Mutations in a minibinder against Bdellovibrionales orotate phosphoribosyltransferase

This site asks a binder to satisfy two kinds of chemistry at once: an exposed strand with aromatic and aliphatic side chains, and neighbouring polar loops whose hydrogen-bonding groups need partners once water is displaced. The target was orotate phosphoribosyltransferase from Bdellovibrionales, and the binder was a 90-residue miniprotein. All structures and outcomes described here were computed, and none was measured.

Target sequence: MAMADTLIALGCVKFSPHEPFLYASGLKGPIYCDNRKILSHVAARELVAQLFTDMVKEWQSEGLEFDAVAGLATAGIPHATLLADRLKCPMIYIRSSAKEHGAKNQLEGDIKPGMRLLLIEDLVNQASSLEKACLAARQVETVPVGALAIVDYKMPQAIKILSNQGLVLKSLATFEDLVLAAERQQMFDQKAKDILMAWHNNPTQWSSDNSQRPT

Starting binder sequence: LAHLTDDELIERARELLPELERTGLVDVYEKMRRFVEYVVDNEDDDDDDYNPVVNLRGVSPETVEIILQILALMRALRAQYAARRAARQQ

Co-folded model of the target and the binder:
């Protein structure tokens, strides 16, 4: 809840249930989350680093073992760096795809076979970046053992993708957390909340139903 | 669009950007221009962090159509880049 309130206060999360956003996919949706502002706000950035640190320590008490944190490019890298500094542990990062010139691997850093990686991401919508990161890591014989995200929408397809990868994801805020925090701040009524939840349940159908603008 | 070459996809997107600029929606134009540049220049990178999100409030249907065409062209270009990467890894 503290993270969700902070993201709303910074303007990282915007709701538009009645006049949707257009995404790069061509789909429409009632929410926009852009966490890049966090880095420019010292208190918010420190909150992320502290909450990730607390989450890692609790998870370690439950048996999590890893050799390095791995930041997913691009927005995950700064948060992975701050976490690694607090934990005093190694860090690497993972590019979104392999480059053809110079470096062909997606993993950057001092990489060793068998290295266990805690993946760090900014926002998980469909989990395609995490899926690609897992595949890239395994290509060089490193081992994704878990993931952290600032925001996890917990979209049905993302849950399936993460299960197929055998990857446990923990997050500082979920889509439901964001909606509840915004509702407590009276940012929208129950009708708007129903729209948001309908989108979360089936975003493709929701987008199709909203292909024409409301008059 | 799957039958178009990279250069044809890029050219069509770049022909639409001036039309978008002429709408006077400076923030929308800058978002779309930066996105096109990013996709074109980064064949091996499809980082979702650079994907635009456009607020449609106050945007005419004609302008929405221009935006949709640019987005479709960039999706097709990324798909062609991804297919070549996959073929190289086999």

The starting design was the first baseline. A long binder loop placed its acidic stretch, Asp44 to Asp49, near target Thr74, Ala75, Ser96 and Ser97, then ran along the target strand from Phe21 to Tyr23. The binder's third helix covered target Leu22, Ala24 and Ser25. Every mutation below is in the binder.

(1) Asp44Tyr + Asp45Ser + Val59Trp was strongly disfavored by the calculation. In the baseline, binder Asp44 hydrogen-bonded to target Ser97 and Glu100, Asp45 bonded to Ser96, and Val59 had no steady contact. The candidate could not be placed reliably on the target, and the three mutations could not be judged separately.

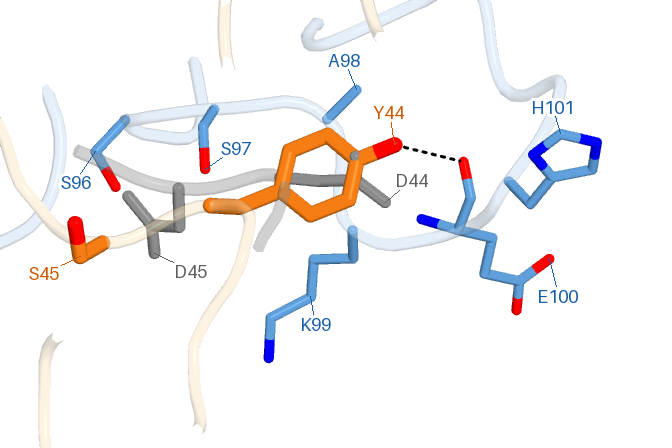
Asp44Tyr + Asp45Ser near target Ser96 to His101, with old side chains in gray, new ones in orange and target residues in blue. Throughout, dashed lines are the polar contacts of just the one model drawn; the text counts only contacts that most of the models share.

(2) With Asp44Phe + Asp45Ser + Val64Trp, predicted affinity was far lower. Binder Val64, in the third helix, had only grazed target Arg213, and again no dependable binding geometry emerged. Both candidates had replaced the same aspartates, suggesting that this pair suited the polar target loop, although each also introduced a bulky tryptophan.

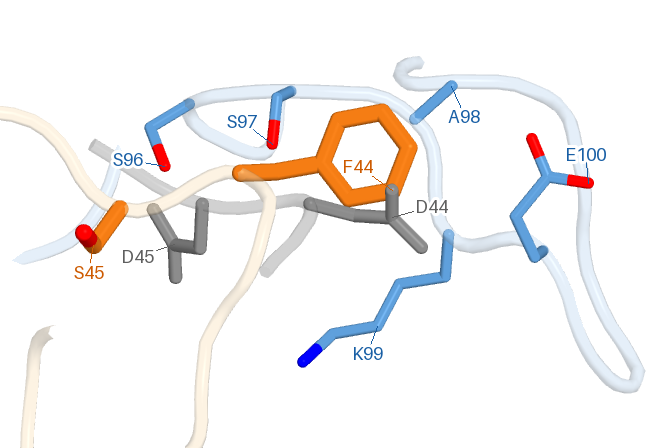
Asp44Phe + Asp45Ser laid onto the earlier design's pose, beside target Ser96 to Glu100.

(3) Leu71Phe was predicted to bind more tightly and became the baseline. Leucine at this third-helix position had packed against target Leu22 and Ala24; phenylalanine kept both and also reached Tyr23. The broader ring probably covered the strand more completely, outweighing the loss of binder Pro52's backbone hydrogen bond and packing with target Ala24.

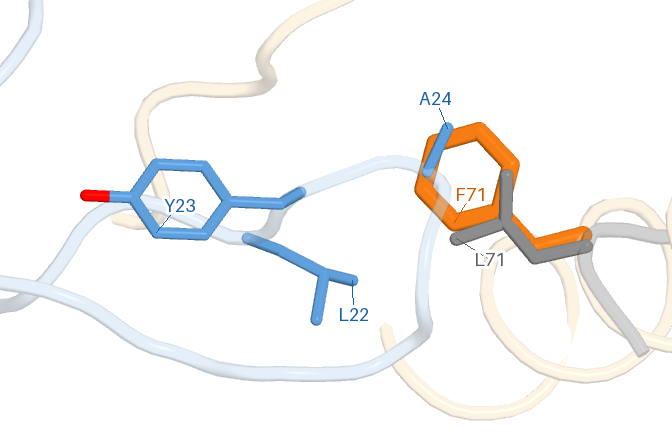
Leu71Phe beside target Leu22, Tyr23 and Ala24.

(4) Asp47Asn left predicted affinity essentially unchanged and was not kept. The amide still hydrogen-bonded to target Thr74 and lay against Ser96, but the bond to Thr74's backbone and the binder backbone's bond to Ser96 disappeared. A negative charge seemed dispensable at this loop position.

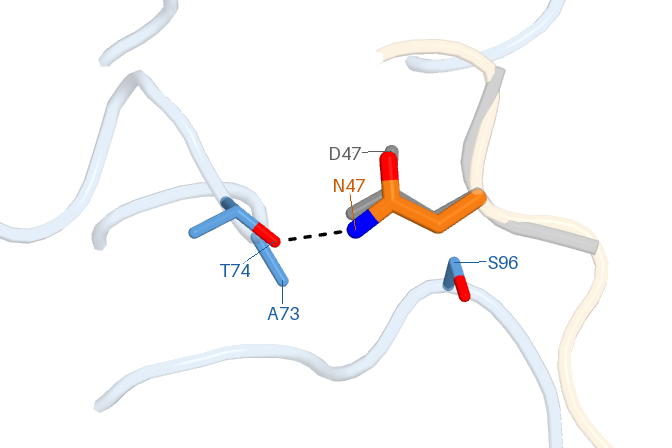
Asp47Asn with target Ala73, Thr74 and Ser96.

(5) The calculation disfavored Asp46Gln. Both side chains merely brushed target Ser96 and Ser97, but binder Asp44, Asp45 and Asp49 lost hydrogen bonds to target Ser97, Ser96 and Arg36, respectively. The aspartate may have helped shape the loop for its neighbours.

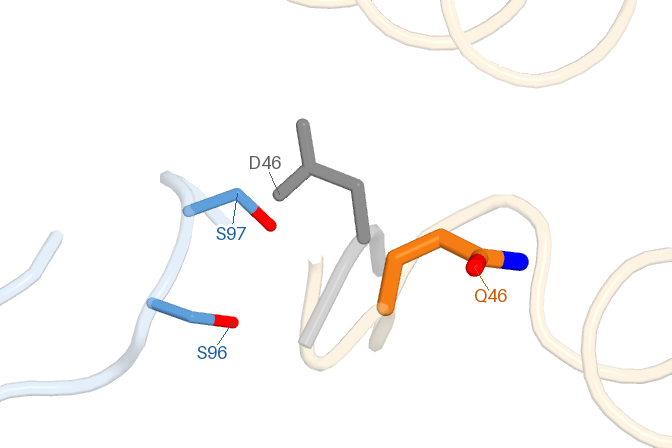
Asp46Gln near target Ser96 and Ser97.

(6) Tyr50Phe + Asn51Pro + Arg57Met was predicted to bind much more weakly. Methionine stayed against target Glu19 but could not form arginine's salt bridge, and proline drew back from Ala24. Binder Phe50 and Arg88 gained packing with target Arg36 and His101, while Asp47 and Asp49 lost hydrogen bonds. Proline's rigidity may have distorted the loop, but its effect was not isolated.

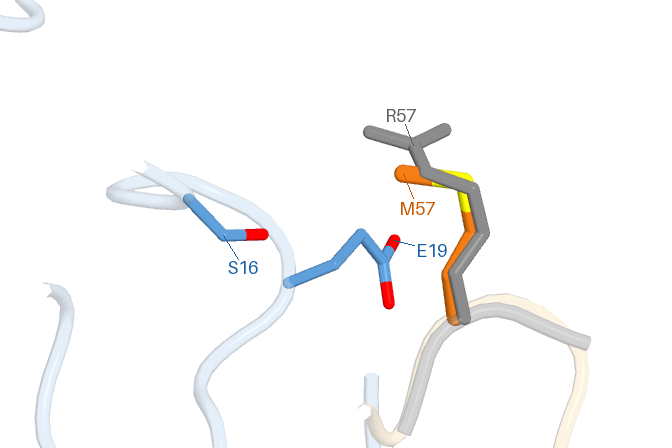
Arg57Met with target Ser16 and Glu19.

(7) Predicted affinity was much lower for Asp46Asn + Val53Tyr + Val64Leu. Tyrosine met the same target aromatics as valine (Phe21, Tyr23 and Tyr32), while binder positions 46 and 64 remained peripheral. Despite new contacts with target Ala24, binder Asp47 and Asp49 lost hydrogen bonds, and Asp49 approached the like-charged target Glu121. The larger ring could have displaced the loop.

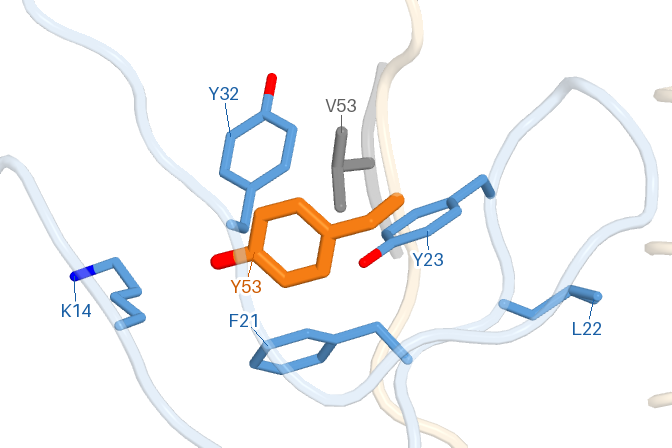
Val53Tyr among target Phe21, Leu22, Tyr23 and Tyr32.

(8) Asn51Lys alone was strongly disfavored by the calculation. The asparagine had rested against target Ala24; with lysine, the position of the whole binder became uncertain. A long, positive side chain may fit poorly here, near a site that already carries basic residues such as target Arg36.

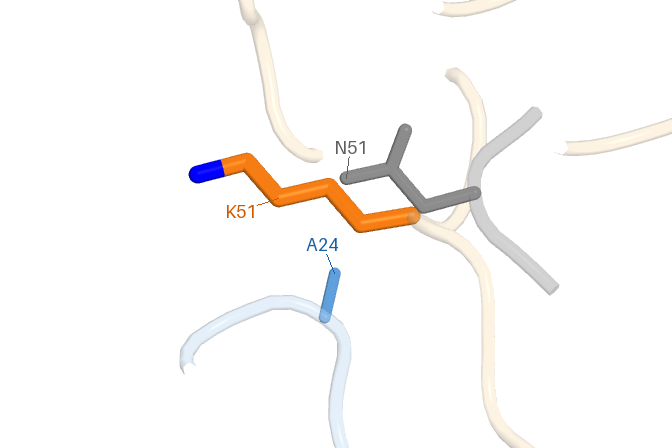
Asn51Lys beside target Ala24.

(9) For Phe35Ile + Asp47Gln + Pro52Gln, the model predicted far weaker binding. Binder Asp47 had hydrogen-bonded to target Thr74 and Ser96, whereas Phe35, in the second helix, and Pro52 lay only loosely near Ala24. No trustworthy complex was obtained, so the contacts could not explain the result.

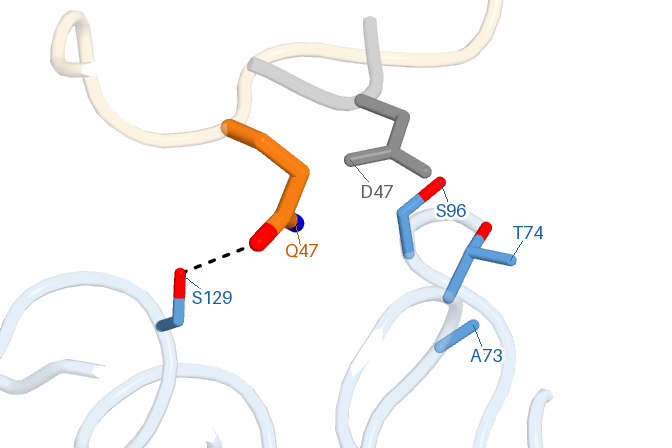
Asp47Gln with target Ala73, Thr74, Ser96 and Ser129.

(10) Pro61Glu made no appreciable difference to predicted affinity, and the baseline stood. Proline, early in the third helix, had skimmed target Thr215, and glutamate packed against Pro214. Contact with this tip of the target chain apparently added little.

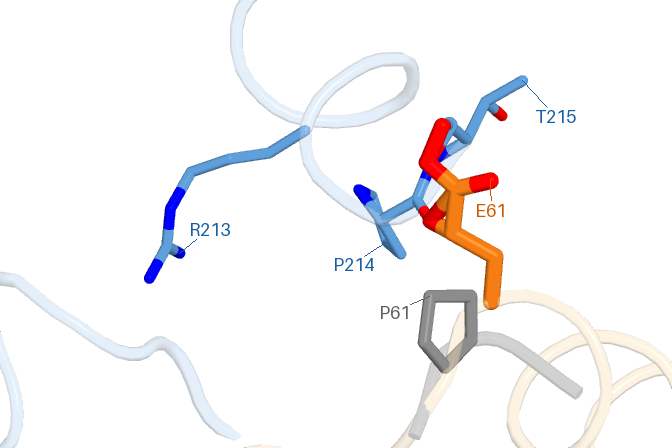
Pro61Glu near target Arg213, Pro214 and Thr215.

(11) Asn51Ser + Val53Thr + Gln89Phe gave a large drop in predicted affinity. Serine made less contact with target Ala24, and binder Asp49 lost its bond to Arg36, although Phe89 gained packing on target Gly102. Threonine kept valine's partners but brought a hydroxyl among aromatic rings, a plausible cost that was not tested alone.

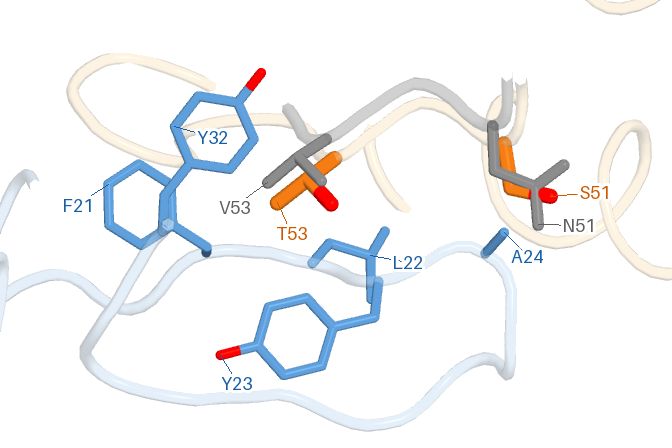
Val53Thr + Asn51Ser with target Phe21 to Ala24 and Tyr32.

(12) Val53Phe + Leu68Ala + Arg85His was also predicted to bind far more weakly. Phenylalanine reached no new target residues, alanine gave up leucine's packing on target Leu22 and Gly26, and position 85 stayed marginal. Backbone hydrogen bonds were both gained and lost along the binder loop. Reduced helix packing and crowding at position 53 were both possible causes.

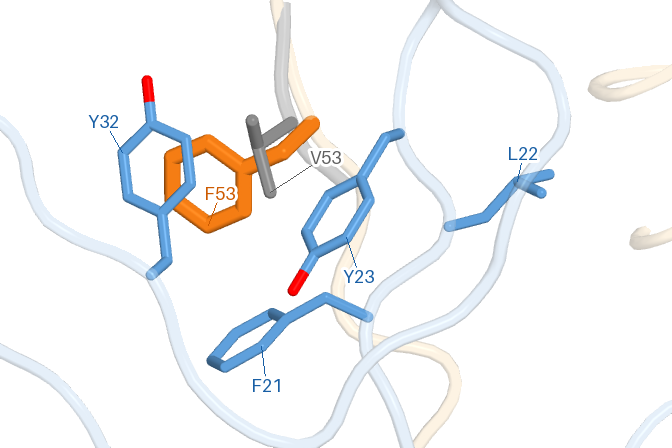
Val53Phe among target Phe21, Leu22, Tyr23 and Tyr32.

(13) The calculation heavily disfavored Val53Leu + Phe71Tyr + Arg75Lys. The mutations were chemically conservative, yet left no convincing bound arrangement. Binder Val53 and Phe71 had both packed on the target strand, and Arg75 had hydrogen-bonded to the backbone of target Ala24 and Ser25. Lysine may not reproduce the reach of a guanidinium group, but any of the three could have been responsible.

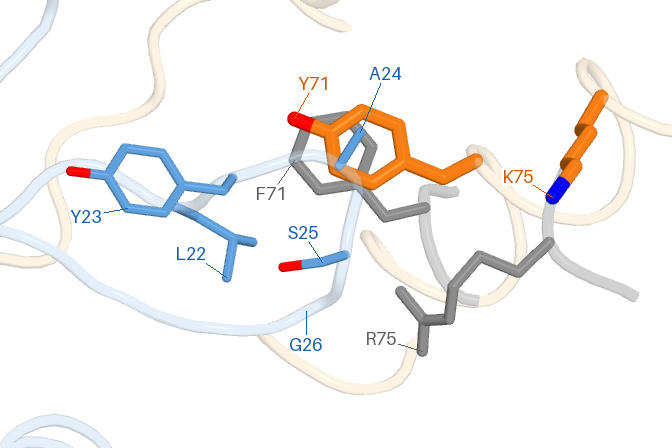
Phe71Tyr + Arg75Lys along target Leu22 to Gly26.

(14) Predicted affinity was lower with Asp49Asn. The binder backbone still bonded to target Arg36, but hydrogen bonds to the backbone of Thr74 and Ala75 gave way to a bond with Thr74's side chain. A carboxylate, which accepts hydrogen bonds at both oxygens, probably suited those backbone amides better.

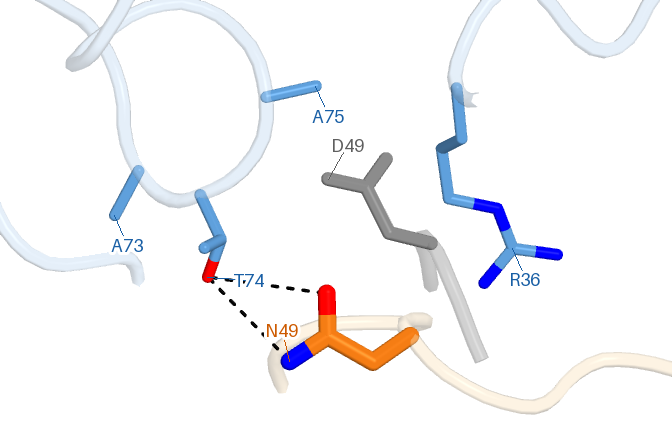
Asp49Asn with target Arg36, Ala73, Thr74 and Ala75.

(15) Val59Ala was predicted to bind more weakly, although the valine had only glanced against target Thr215. Binder Asp47 and Asp49 lost backbone hydrogen bonds to target Ser96 and Arg36, and Leu56 left target Lys28. The effect was presumably indirect, through reduced support for the loop.

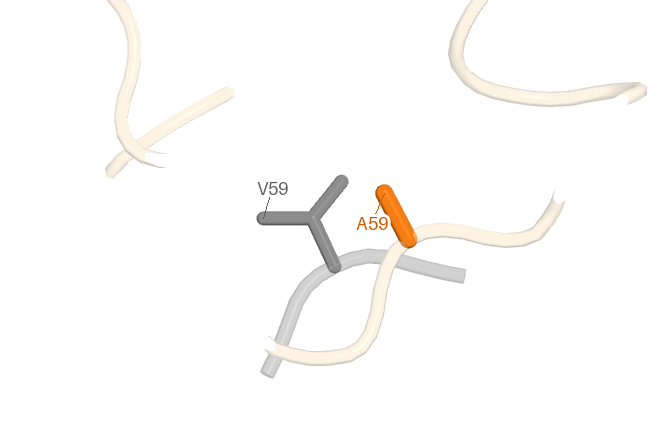
Val59Ala, with no target residue close enough to be drawn.

(16) Asn51Asp + Val54Ile + Arg57Gly was favored by the calculation and became the baseline. Aspartate kept the packing on target Ala24, isoleucine kept the backbone pairing with Leu22, and glycine surrendered the salt bridge to Glu19. Binder Asp46 gained a backbone bond to target Ser96 and packing on Ser96 and Ser97, while Asp49 lost its bonds to Arg36, Thr74 and Ala75. The loop appeared to have reseated, making those bonds dispensable, but no single mutation could be credited.

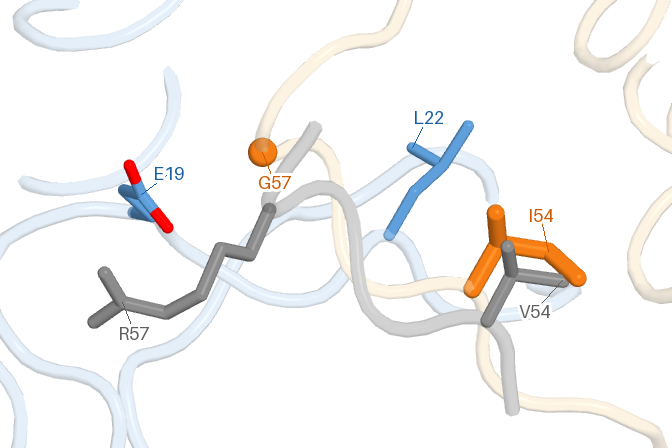
Val54Ile + Arg57Gly with target Glu19 and Leu22.

(17) Ser60Met was predicted to bind about as tightly as the baseline and was not adopted. Neither side chain at this loop position made steady contact with the target. Binder Asn55 lost a hydrogen bond to the backbone of target Glu19, at no evident cost.

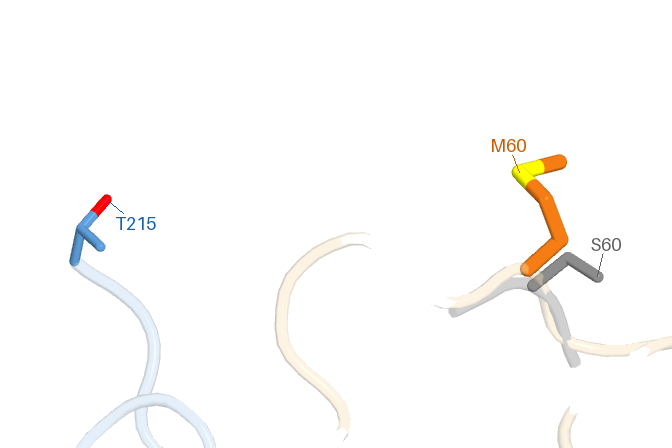
Ser60Met near target Thr215.

The best design was candidate 16, carrying Asn51Asp + Val54Ile + Arg57Gly + Leu71Phe. Its predicted affinity was far higher than that of the starting design, and its interface was modelled with confidence.

Final binder sequence: LAHLTDDELIERARELLPELERTGLVDVYEKMRRFVEYVVDNEDDDDDDYDPVINLGGVSPETVEIILQIFALMRALRAQYAARRAARQQ

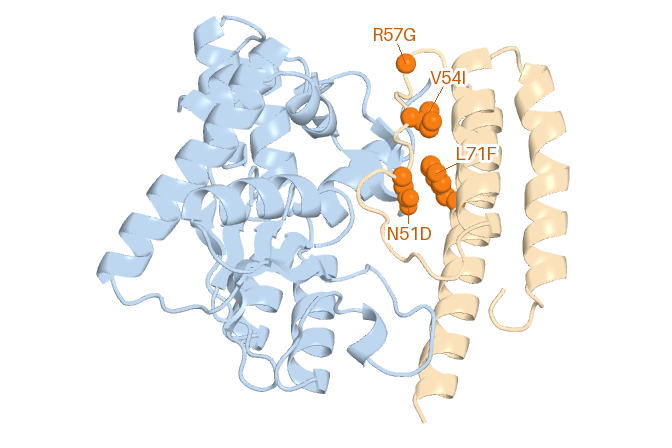
The final complex, with the target in pale blue, the binder in pale orange and side chains that differ from the start as orange spheres.

Overall, the predictions favored nonpolar cover for the target strand. Binder Phe71 spanned target Leu22 to Ala24, Ile67 and Leu68 packed on Leu22, and the compact Val53 sat among Phe21, Tyr23 and Tyr32. The backbones of binder Ile54 and Leu56 paired with target Leu22 and Pro20, while Arg75 bonded to the backbone of Ala24 and Ser25.

Against the polar loops, the predictions favored short hydrogen-bonding side chains: aspartates at binder positions 44 to 46 near target Ser96 and Ser97, aspartate or asparagine at 47 for Thr74, and aspartate over asparagine at 49, at least before the loop's contacts shifted. In the final model, binder Tyr50 also bonded to target Asn35 and Asp122, and Asp51 rested on Ala24. The salt bridge to target Glu19 was not required.

The calculation argued against lysine at binder position 51, glutamine at 46 and alanine at 59. Aromatics at 44, any replacement of Val53 that was tried, alanine at 68, tyrosine at 71 and lysine at 75 appeared only in disfavored combinations, so the case against each was less certain.